Designing a nanobody against a xylanase inhibitor domain

The target was a xylanase inhibitor N-terminal domain-containing protein from the BOP clade of grasses.

Target sequence: MESKLQIISAFLLLFCLCRRGEALCSLSDLVVTQTTVPGQIADEPFYHVTVENRCICTQTDVKLSCAGFDSPMHVDPSIIRRDGDLCTLNDGGPVTNDRTVSFYYAGKTRVSFAPVSSTISCS

Starting nanobody, numbered sequentially along the chain: QVQLQESGGGLVQAGGSLRLSCAASGNISSFNFMGWYRQAPGKEREFVAGIFNGNTNYADSVKGRFTISRDNAKNTVYLQMNSLKPEDTAVYYCAAQRYGGAYDYWGQGTQVTVSS

Modelled complex:
């Protein structure tokens, strides 16, 4: 009896914290890091891109700017899919506070991946 | 969840050879990427070699000396390291990413020490 009340109280606290976190969370909590991987694929430089979510609330439907993204190496479209100058990350799936999303690509020039939009979910 | 288990590290004299293995456990049918990174004391982790959808890639510092290979049926990647140099001394980490998944998985690392 007493432990069920404690569990329910913890759920209510987590719900309140998530809503407050949602009010404080923004697109700028998505941090994109890109490093050059030594070596080449198809005679083009090779890169590793990571997307970290620094907010406790999950961000979904993440779109990155990706003008010029045209990798001769096949990149799984469920990880990053281009539509014009926008790319959908993780097929619209979650980027959580505790899991980075990453992908590798090759290209003659470095692509400037930057967050454009997301949906913030604090539940 | 993917767990990666490295083996084959150790102490070796310069000019010698080692073969590292990394076996994946868990529910995995295929990987988009499997490969090796290394980290020397006081340095950032750096890419060594990897297999990306059947294409191999090597850091310039190891080309011609290291060979990566993969047994897809066992979800295991191997790193054959020949003509080892003291500069190759580092903790070697296996890394992997599943097809259809966007998350990197990392092993615990295995120490390689090359004495002069």
């Amino acid at each position: 009896m007493e432990s069920k009340l404690q569990i329910i109280s913890a759920f209510l606290l987590l719900f309140c914290l998530c809503r407050r976190g949602e009010a404080l969370c923004s697109l700028s909590d998505l941090v994109v890091t890109q490093t050059t991987v030594p070596g080449q694929i198809a005679d083009e430089p090779f890169y590793h891109v990571t997307v970290e979510n620094r907010c406790i609330c999950t961000q979904t439907d993440v779109k990155l700017s990706c003008a010029g993204f045209d990798s001769p190496m096949h990149v799984d479209p469920s990880i990053i899919r281009r539509d014009g100058d926008l790319c959908t990350l993780n097929d619209g799936g979650p980027v959580t506070n505790d899991r980075t999303v990453s992908f590798y690509y090759a290209g003659k020039t470095r692509v400037s991946f930057a967050p454009v939009s997301s949906t913030i979910s604090c539940s | 969840q993917v767990q990666l288990q490295e083996s084959g590290g150790g102490l070796v004299q310069a000019g010698g050879s080692l073969r590292l293995s990394c076996a994946a456990s868990g529910n995995i049918s295929s990987f988009n990427f499997m490969g090796w990174y290394r980290q020397a004391p006081g340095k950032e982790r750096e890419f060594v070699a990897g297999i990306f959808n059947g294409n191999t890639n090597y850091a310039d510092s190891v080309k011609g000396r290291f060979t990566i290979s993969r047994d897809n049926a066992k979800n295991t990647v191997y790193l054959q390291m020949n003509s080892l140099k003291p500069e190759d001394t580092a903790v070697y980490y296996c890394a992997a990413q599943r097809y259809g998944g966007a998350y990197d998985y990392w092993g615990q690392g295995t120490q390689v020490t090359v004495s002069s």

All structures and binding outcomes here were computed, and none was checked by experiment.

Introducing Gly100Ala and Tyr105Phe into the binder's CDR3 left its predicted affinity about the same. The Gly100 backbone had hydrogen-bonded to target Asp76, and Tyr105 to target Arg99. The replacements only brushed those residues, and binder Tyr99 lost its contact with Asp76. These interactions seemed dispensable here, and the starting sequence remained the working design.

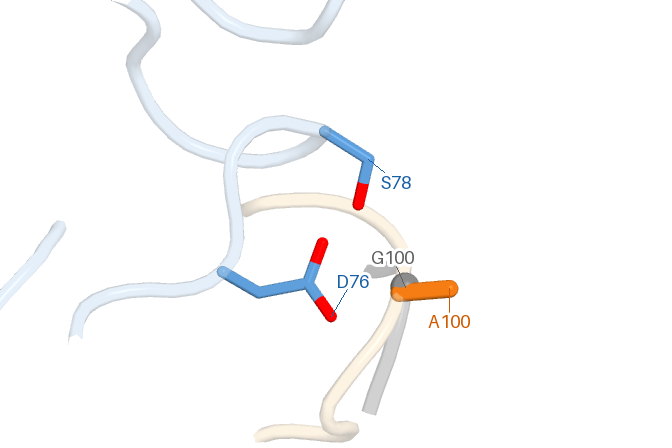
Gly100Ala beside target Asp76 and Ser78, with the old side chain gray, the new one orange and target residues blue. In every panel, a dashed line is a polar contact in that particular model; the discussion ignores those that don't recur across predictions.

The Tyr103Trp mutant, also in CDR3, was expected to bind less tightly than the working design. The tyrosine had rested against target Arg99 and Val101 while hydrogen-bonding to the backbone of Pro94. Tryptophan gave no reliable binding pose, perhaps because it is bulkier and lacks the hydroxyl, so tyrosine stayed.

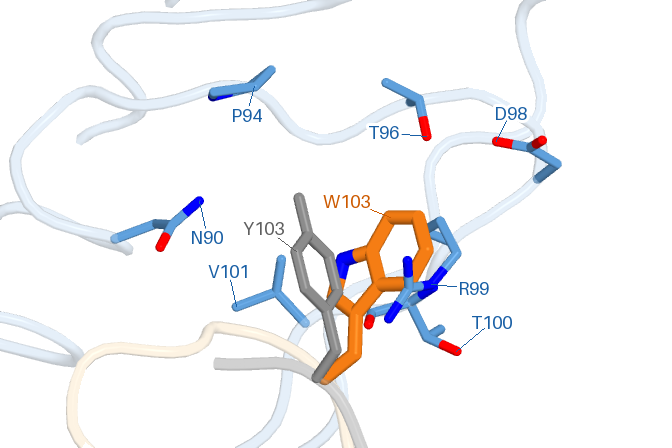
Tyr103Trp laid onto the earlier pose, near target Pro94, Arg99 and Val101.

With Ala102Ile in CDR3, predicted affinity roughly matched the working design. Both residues touched target Ile79, Asn90 and Val101 and made a backbone hydrogen bond with Ser102. The larger side chain found no new partners, while binder Tyr99 and Gly100 lost hold of target Asp76 and binder Tyr103 lost its bond to target Pro94. Alanine was kept.

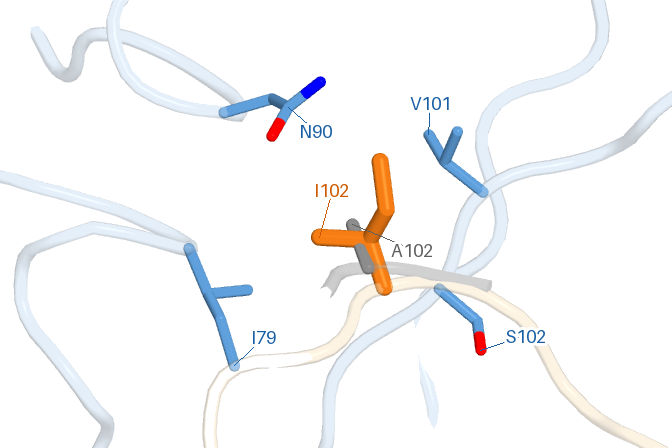
Ala102Ile among target Ile79, Asn90, Val101 and Ser102.

Introducing Phe52Leu into CDR2 decreased predicted affinity. Phenylalanine had sat against target Phe46, Met73 and Tyr104, and with leucine the binder could not be placed with confidence. Leucine is also hydrophobic, so this partly aromatic patch probably needed the size and flat face of the ring. The substitution was dropped.

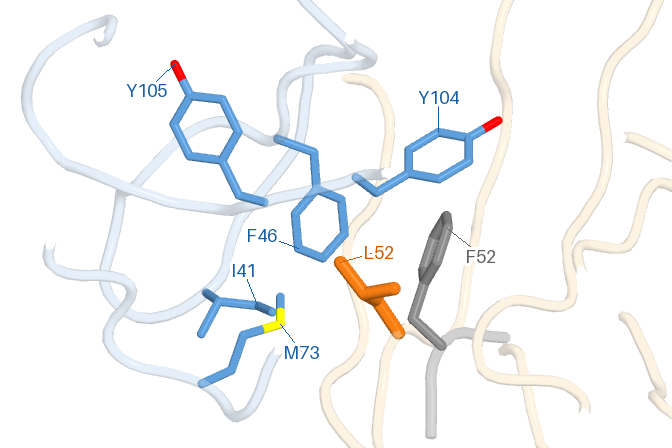
Phe52Leu near target Phe46, Met73 and Tyr104.

The double mutant Phe52His and Tyr105Leu was predicted to bind more weakly than the working design. Histidine put a smaller, polar ring at that same patch, and leucine removed the group that had bonded to target Arg99. The pose was uncertain and neither substitution could be blamed separately, so both were discarded.

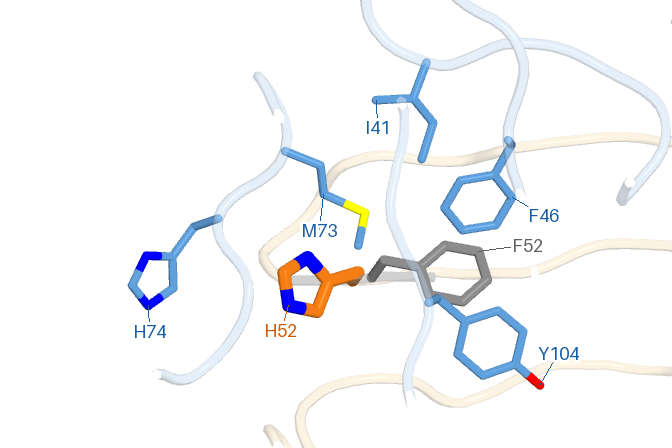
Phe52His laid onto the earlier pose, near target Phe46, Met73 and Tyr104.

With Gly54Asp in CDR2, predicted affinity increased. Neither residue made steady contact with the target. Elsewhere, binder Asn32 gained a hydrogen bond to target Asp76 and binder Asn55 settled against target Ile41, while binder Phe52 lost contact with target Met73. The effect was presumably indirect, perhaps through loop shape, and this variant became the working design.

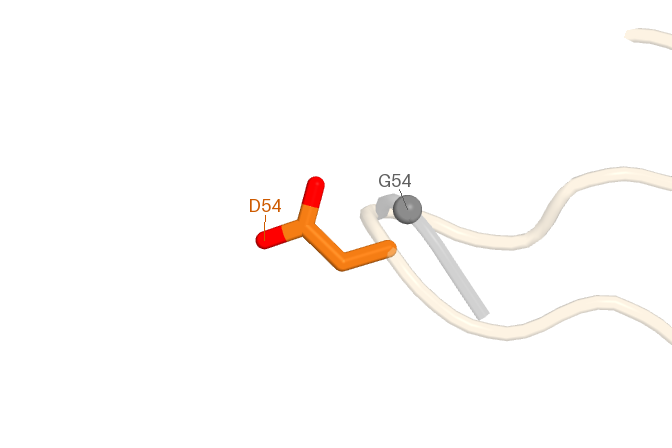
Gly54Asp, with no target residue close enough to be drawn.

Introducing Asp104Ile into CDR3 sharply decreased predicted affinity. The aspartate had hydrogen-bonded to target Ser102, which an isoleucine side chain cannot do, and no dependable pose emerged. Losing that bond may have mattered in this setting, and the working design was unchanged.

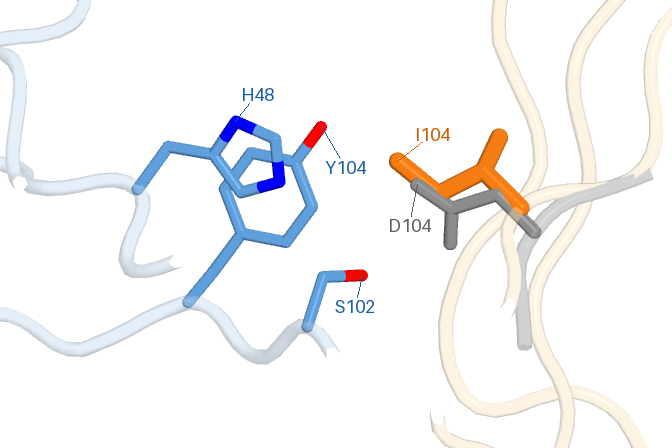
Asp104Ile laid onto the earlier pose, near target His48, Ser102 and Tyr104.

The CDR3 mutant Tyr99Leu was expected to bind less tightly than the working design. Tyrosine had leaned on target Asp76, which leucine only grazed, and binder Asn32 lost its bond to the same residue. A new contact between binder framework Ala59 and target Pro38 evidently did not compensate, so Tyr99 stayed.

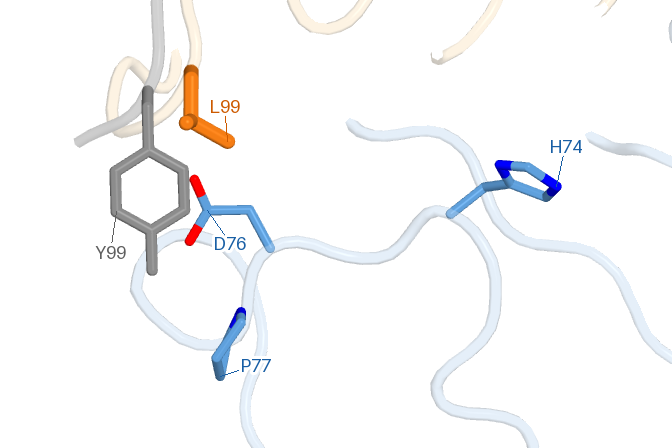
Tyr99Leu near target His74, Asp76 and Pro77.

With Asn57Val in CDR2 and Asp104Ile in CDR3 together, predicted affinity rose. Asn57 had touched target Gly39 and bonded to the backbone of Pro38, whereas valine lay against Gly39, Ile41 and Phe46. Binder Ile104 traded the aspartate's hydrogen bond for close packing against target Ser102 and Tyr104, and binder Ala102 lost contact with target Ile79.

Because Asp104Ile alone had fared badly in the same design, Val57 appeared to make the difference, perhaps by steadying the binder on a hydrophobic patch. Valine was not tried alone, so whether isoleucine helped or was merely tolerated remained open. Both were carried into the working design.

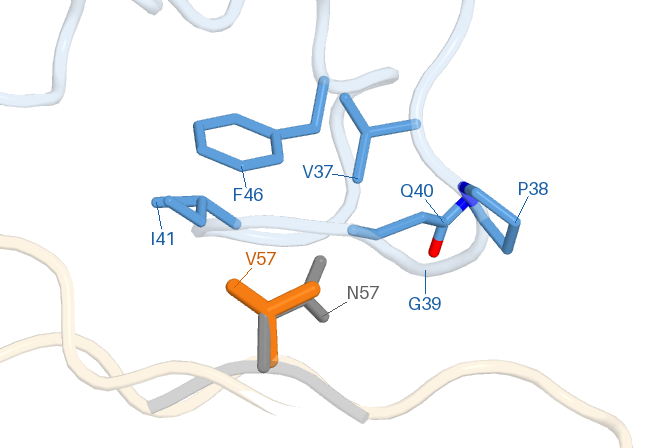
Asn57Val near target Pro38, Gly39, Ile41 and Phe46.

Introducing Asn32His into CDR1 greatly decreased predicted affinity. The asparagine had nestled against target Asp76 and hydrogen-bonded to it, and histidine left the pose in doubt. Histidine can also donate a hydrogen bond, but its ring may not have fitted where the small amide did. Asn32 was retained.

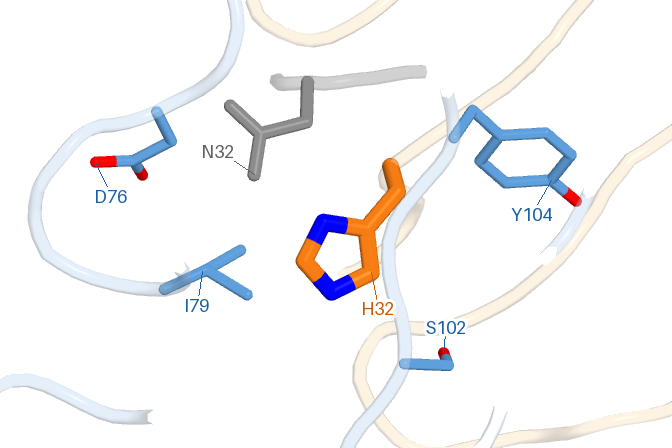
Asn32His near target Asp76, Ile79, Ser102 and Tyr104.

The CDR2 mutant Asn55Tyr was predicted to bind more tightly than the working design. Asparagine had reached only target Ile41, while tyrosine spanned Ile41 and Met73. A broad ring plausibly covered these nonpolar side chains better than a short amide, and the substitution joined the working design.

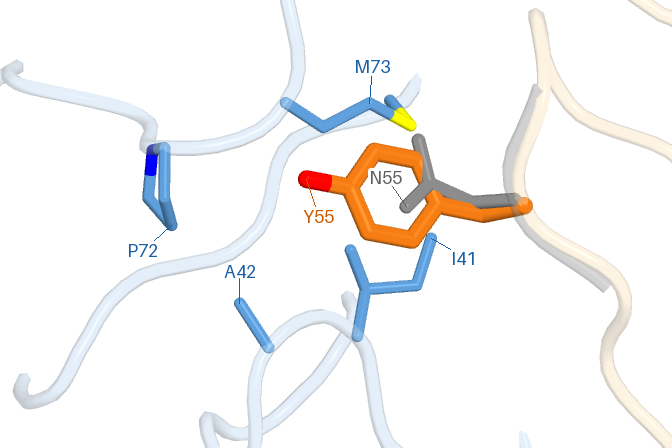
Asn55Tyr near target Ile41, Ala42, Pro72 and Met73.

With Phe52Tyr in CDR2, predicted affinity fell far below the working design. Both rings touched target Phe46 and Tyr104, so the contacts did not explain the drop. One possibility is that the added hydroxyl was buried without a partner, which would fit a site suited to a large, wholly nonpolar ring. Phenylalanine stayed.

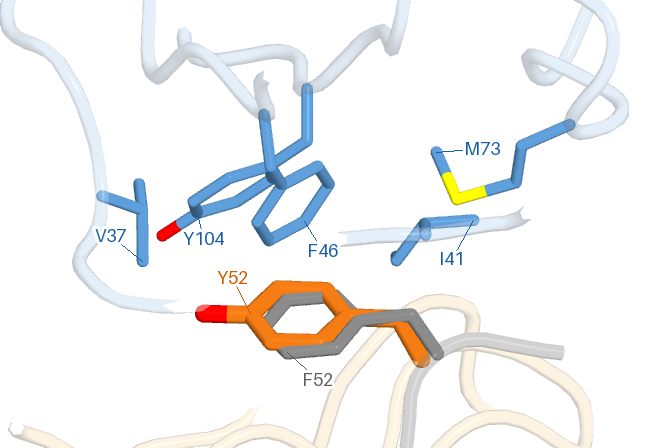
Phe52Tyr near target Ile41, Phe46, Met73 and Tyr104.

Introducing Tyr55Met into CDR2 and Gly101His into CDR3 sharply decreased predicted affinity. Methionine still met target Ile41 and Met73, and histidine, like glycine, only skimmed Asp76, Ser78 and Ile79. The contacts offered no explanation. Either the lost ring or the lost glycine flexibility could have been responsible, and neither substitution was kept.

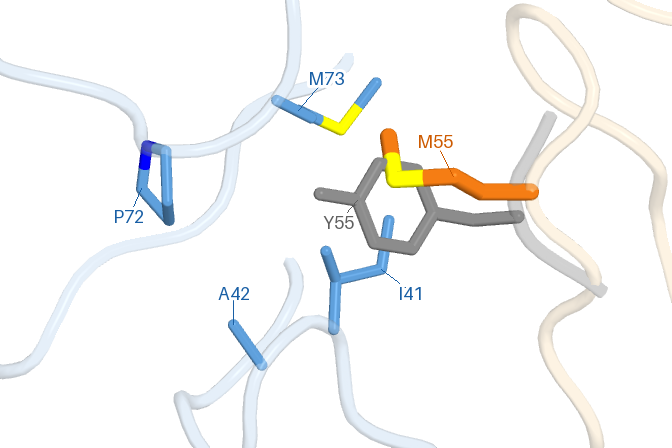
Tyr55Met near target Ile41, Ala42, Pro72 and Met73.

The CDR2 mutant Asn53Ile was expected to bind much more weakly than the working design. The asparagine had hydrogen-bonded to the backbone of target His74. Isoleucine gave no trustworthy pose, probably because it offered that polar backbone no partner, so Asn53 remained.

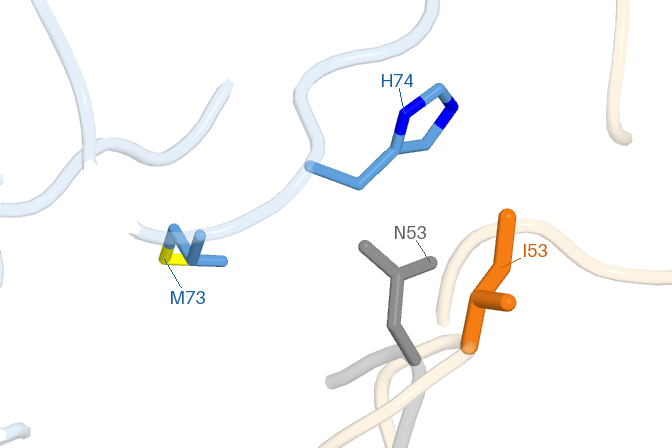
Asn53Ile beside target Met73 and His74.

With Arg98Lys in CDR3, predicted affinity stayed close to the working design. Both long, positively charged side chains made only glancing contact with target Asp76. The swap changed little at the interface, and arginine was kept.

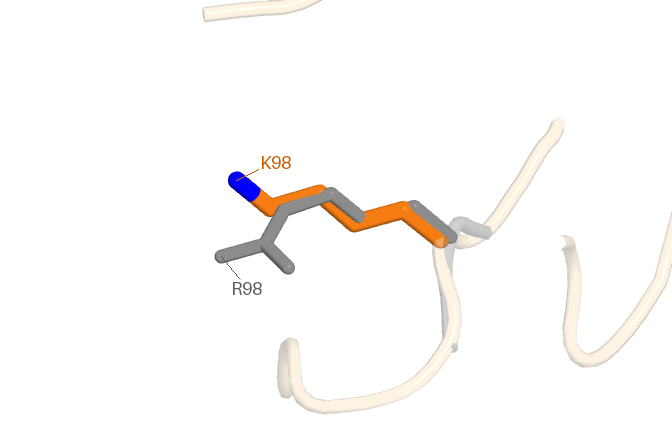
Arg98Lys, with no target residue close enough to be drawn.

Introducing Arg98His and Ile104Met into CDR3 greatly decreased predicted affinity. Histidine largely removed a positive charge near target Asp76, and flexible methionine replaced the branched side chain lying against target Ser102 and Tyr104. With no reliable pose, the cause could not be assigned to either, and both were dropped.

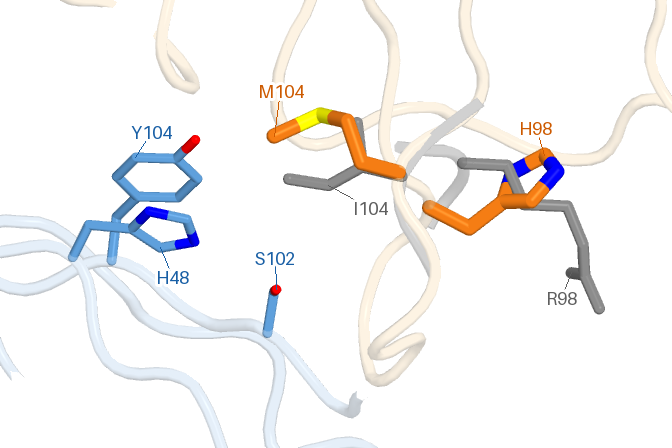
Ile104Met and Arg98His laid onto the earlier pose, with target His48, Ser102 and Tyr104.

The best design overall carried Gly54Asp, Asn55Tyr, Asn57Val and Asp104Ile. It was predicted to bind far better than the starting nanobody, with a confidently modelled interface.

Final sequence: QVQLQESGGGLVQAGGSLRLSCAASGNISSFNFMGWYRQAPGKEREFVAGIFNDYTVYADSVKGRFTISRDNAKNTVYLQMNSLKPEDTAVYYCAAQRYGGAYIYWGQGTQVTVSS

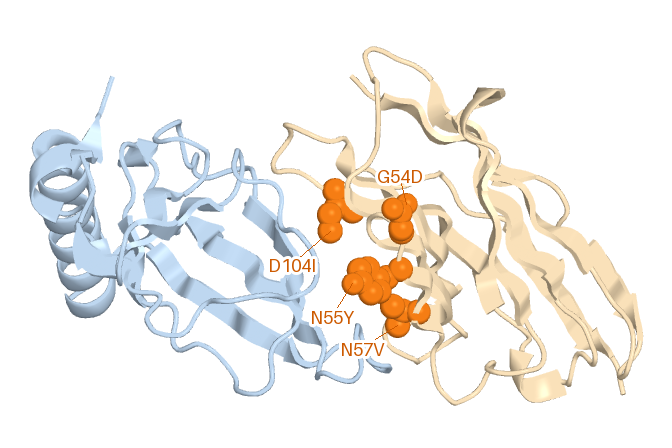
The final complex, with the target pale blue, the binder pale orange and side chains that differ from the start as orange spheres.

The predictions favor a binder that covers target Ile41, Phe46, Met73 and Tyr104 with well-fitted, largely nonpolar side chains. On the binder, that means phenylalanine at 52, tyrosine at 55 and valine at 57, with isoleucine at 104 supported only alongside Val57. Aspartate at 54 appears to help indirectly. Binder Phe33, Tyr37, Phe47 and Gln97 also contact the target but were never varied.

At the polar sites, the predictions favor small amides, with binder Asn32 bonding to target Asp76 and binder Asn53 to the backbone of target His74. They also favor keeping the binder's tyrosines at 99 and 103, while its Ala102 pairs with target Ser102 through the backbone and gains nothing from isoleucine's bulk. The changes to avoid are shrinking the ring at 52 or adding a hydroxyl to it, and putting histidine at 32, isoleucine at 53, leucine at 99 or tryptophan at 103.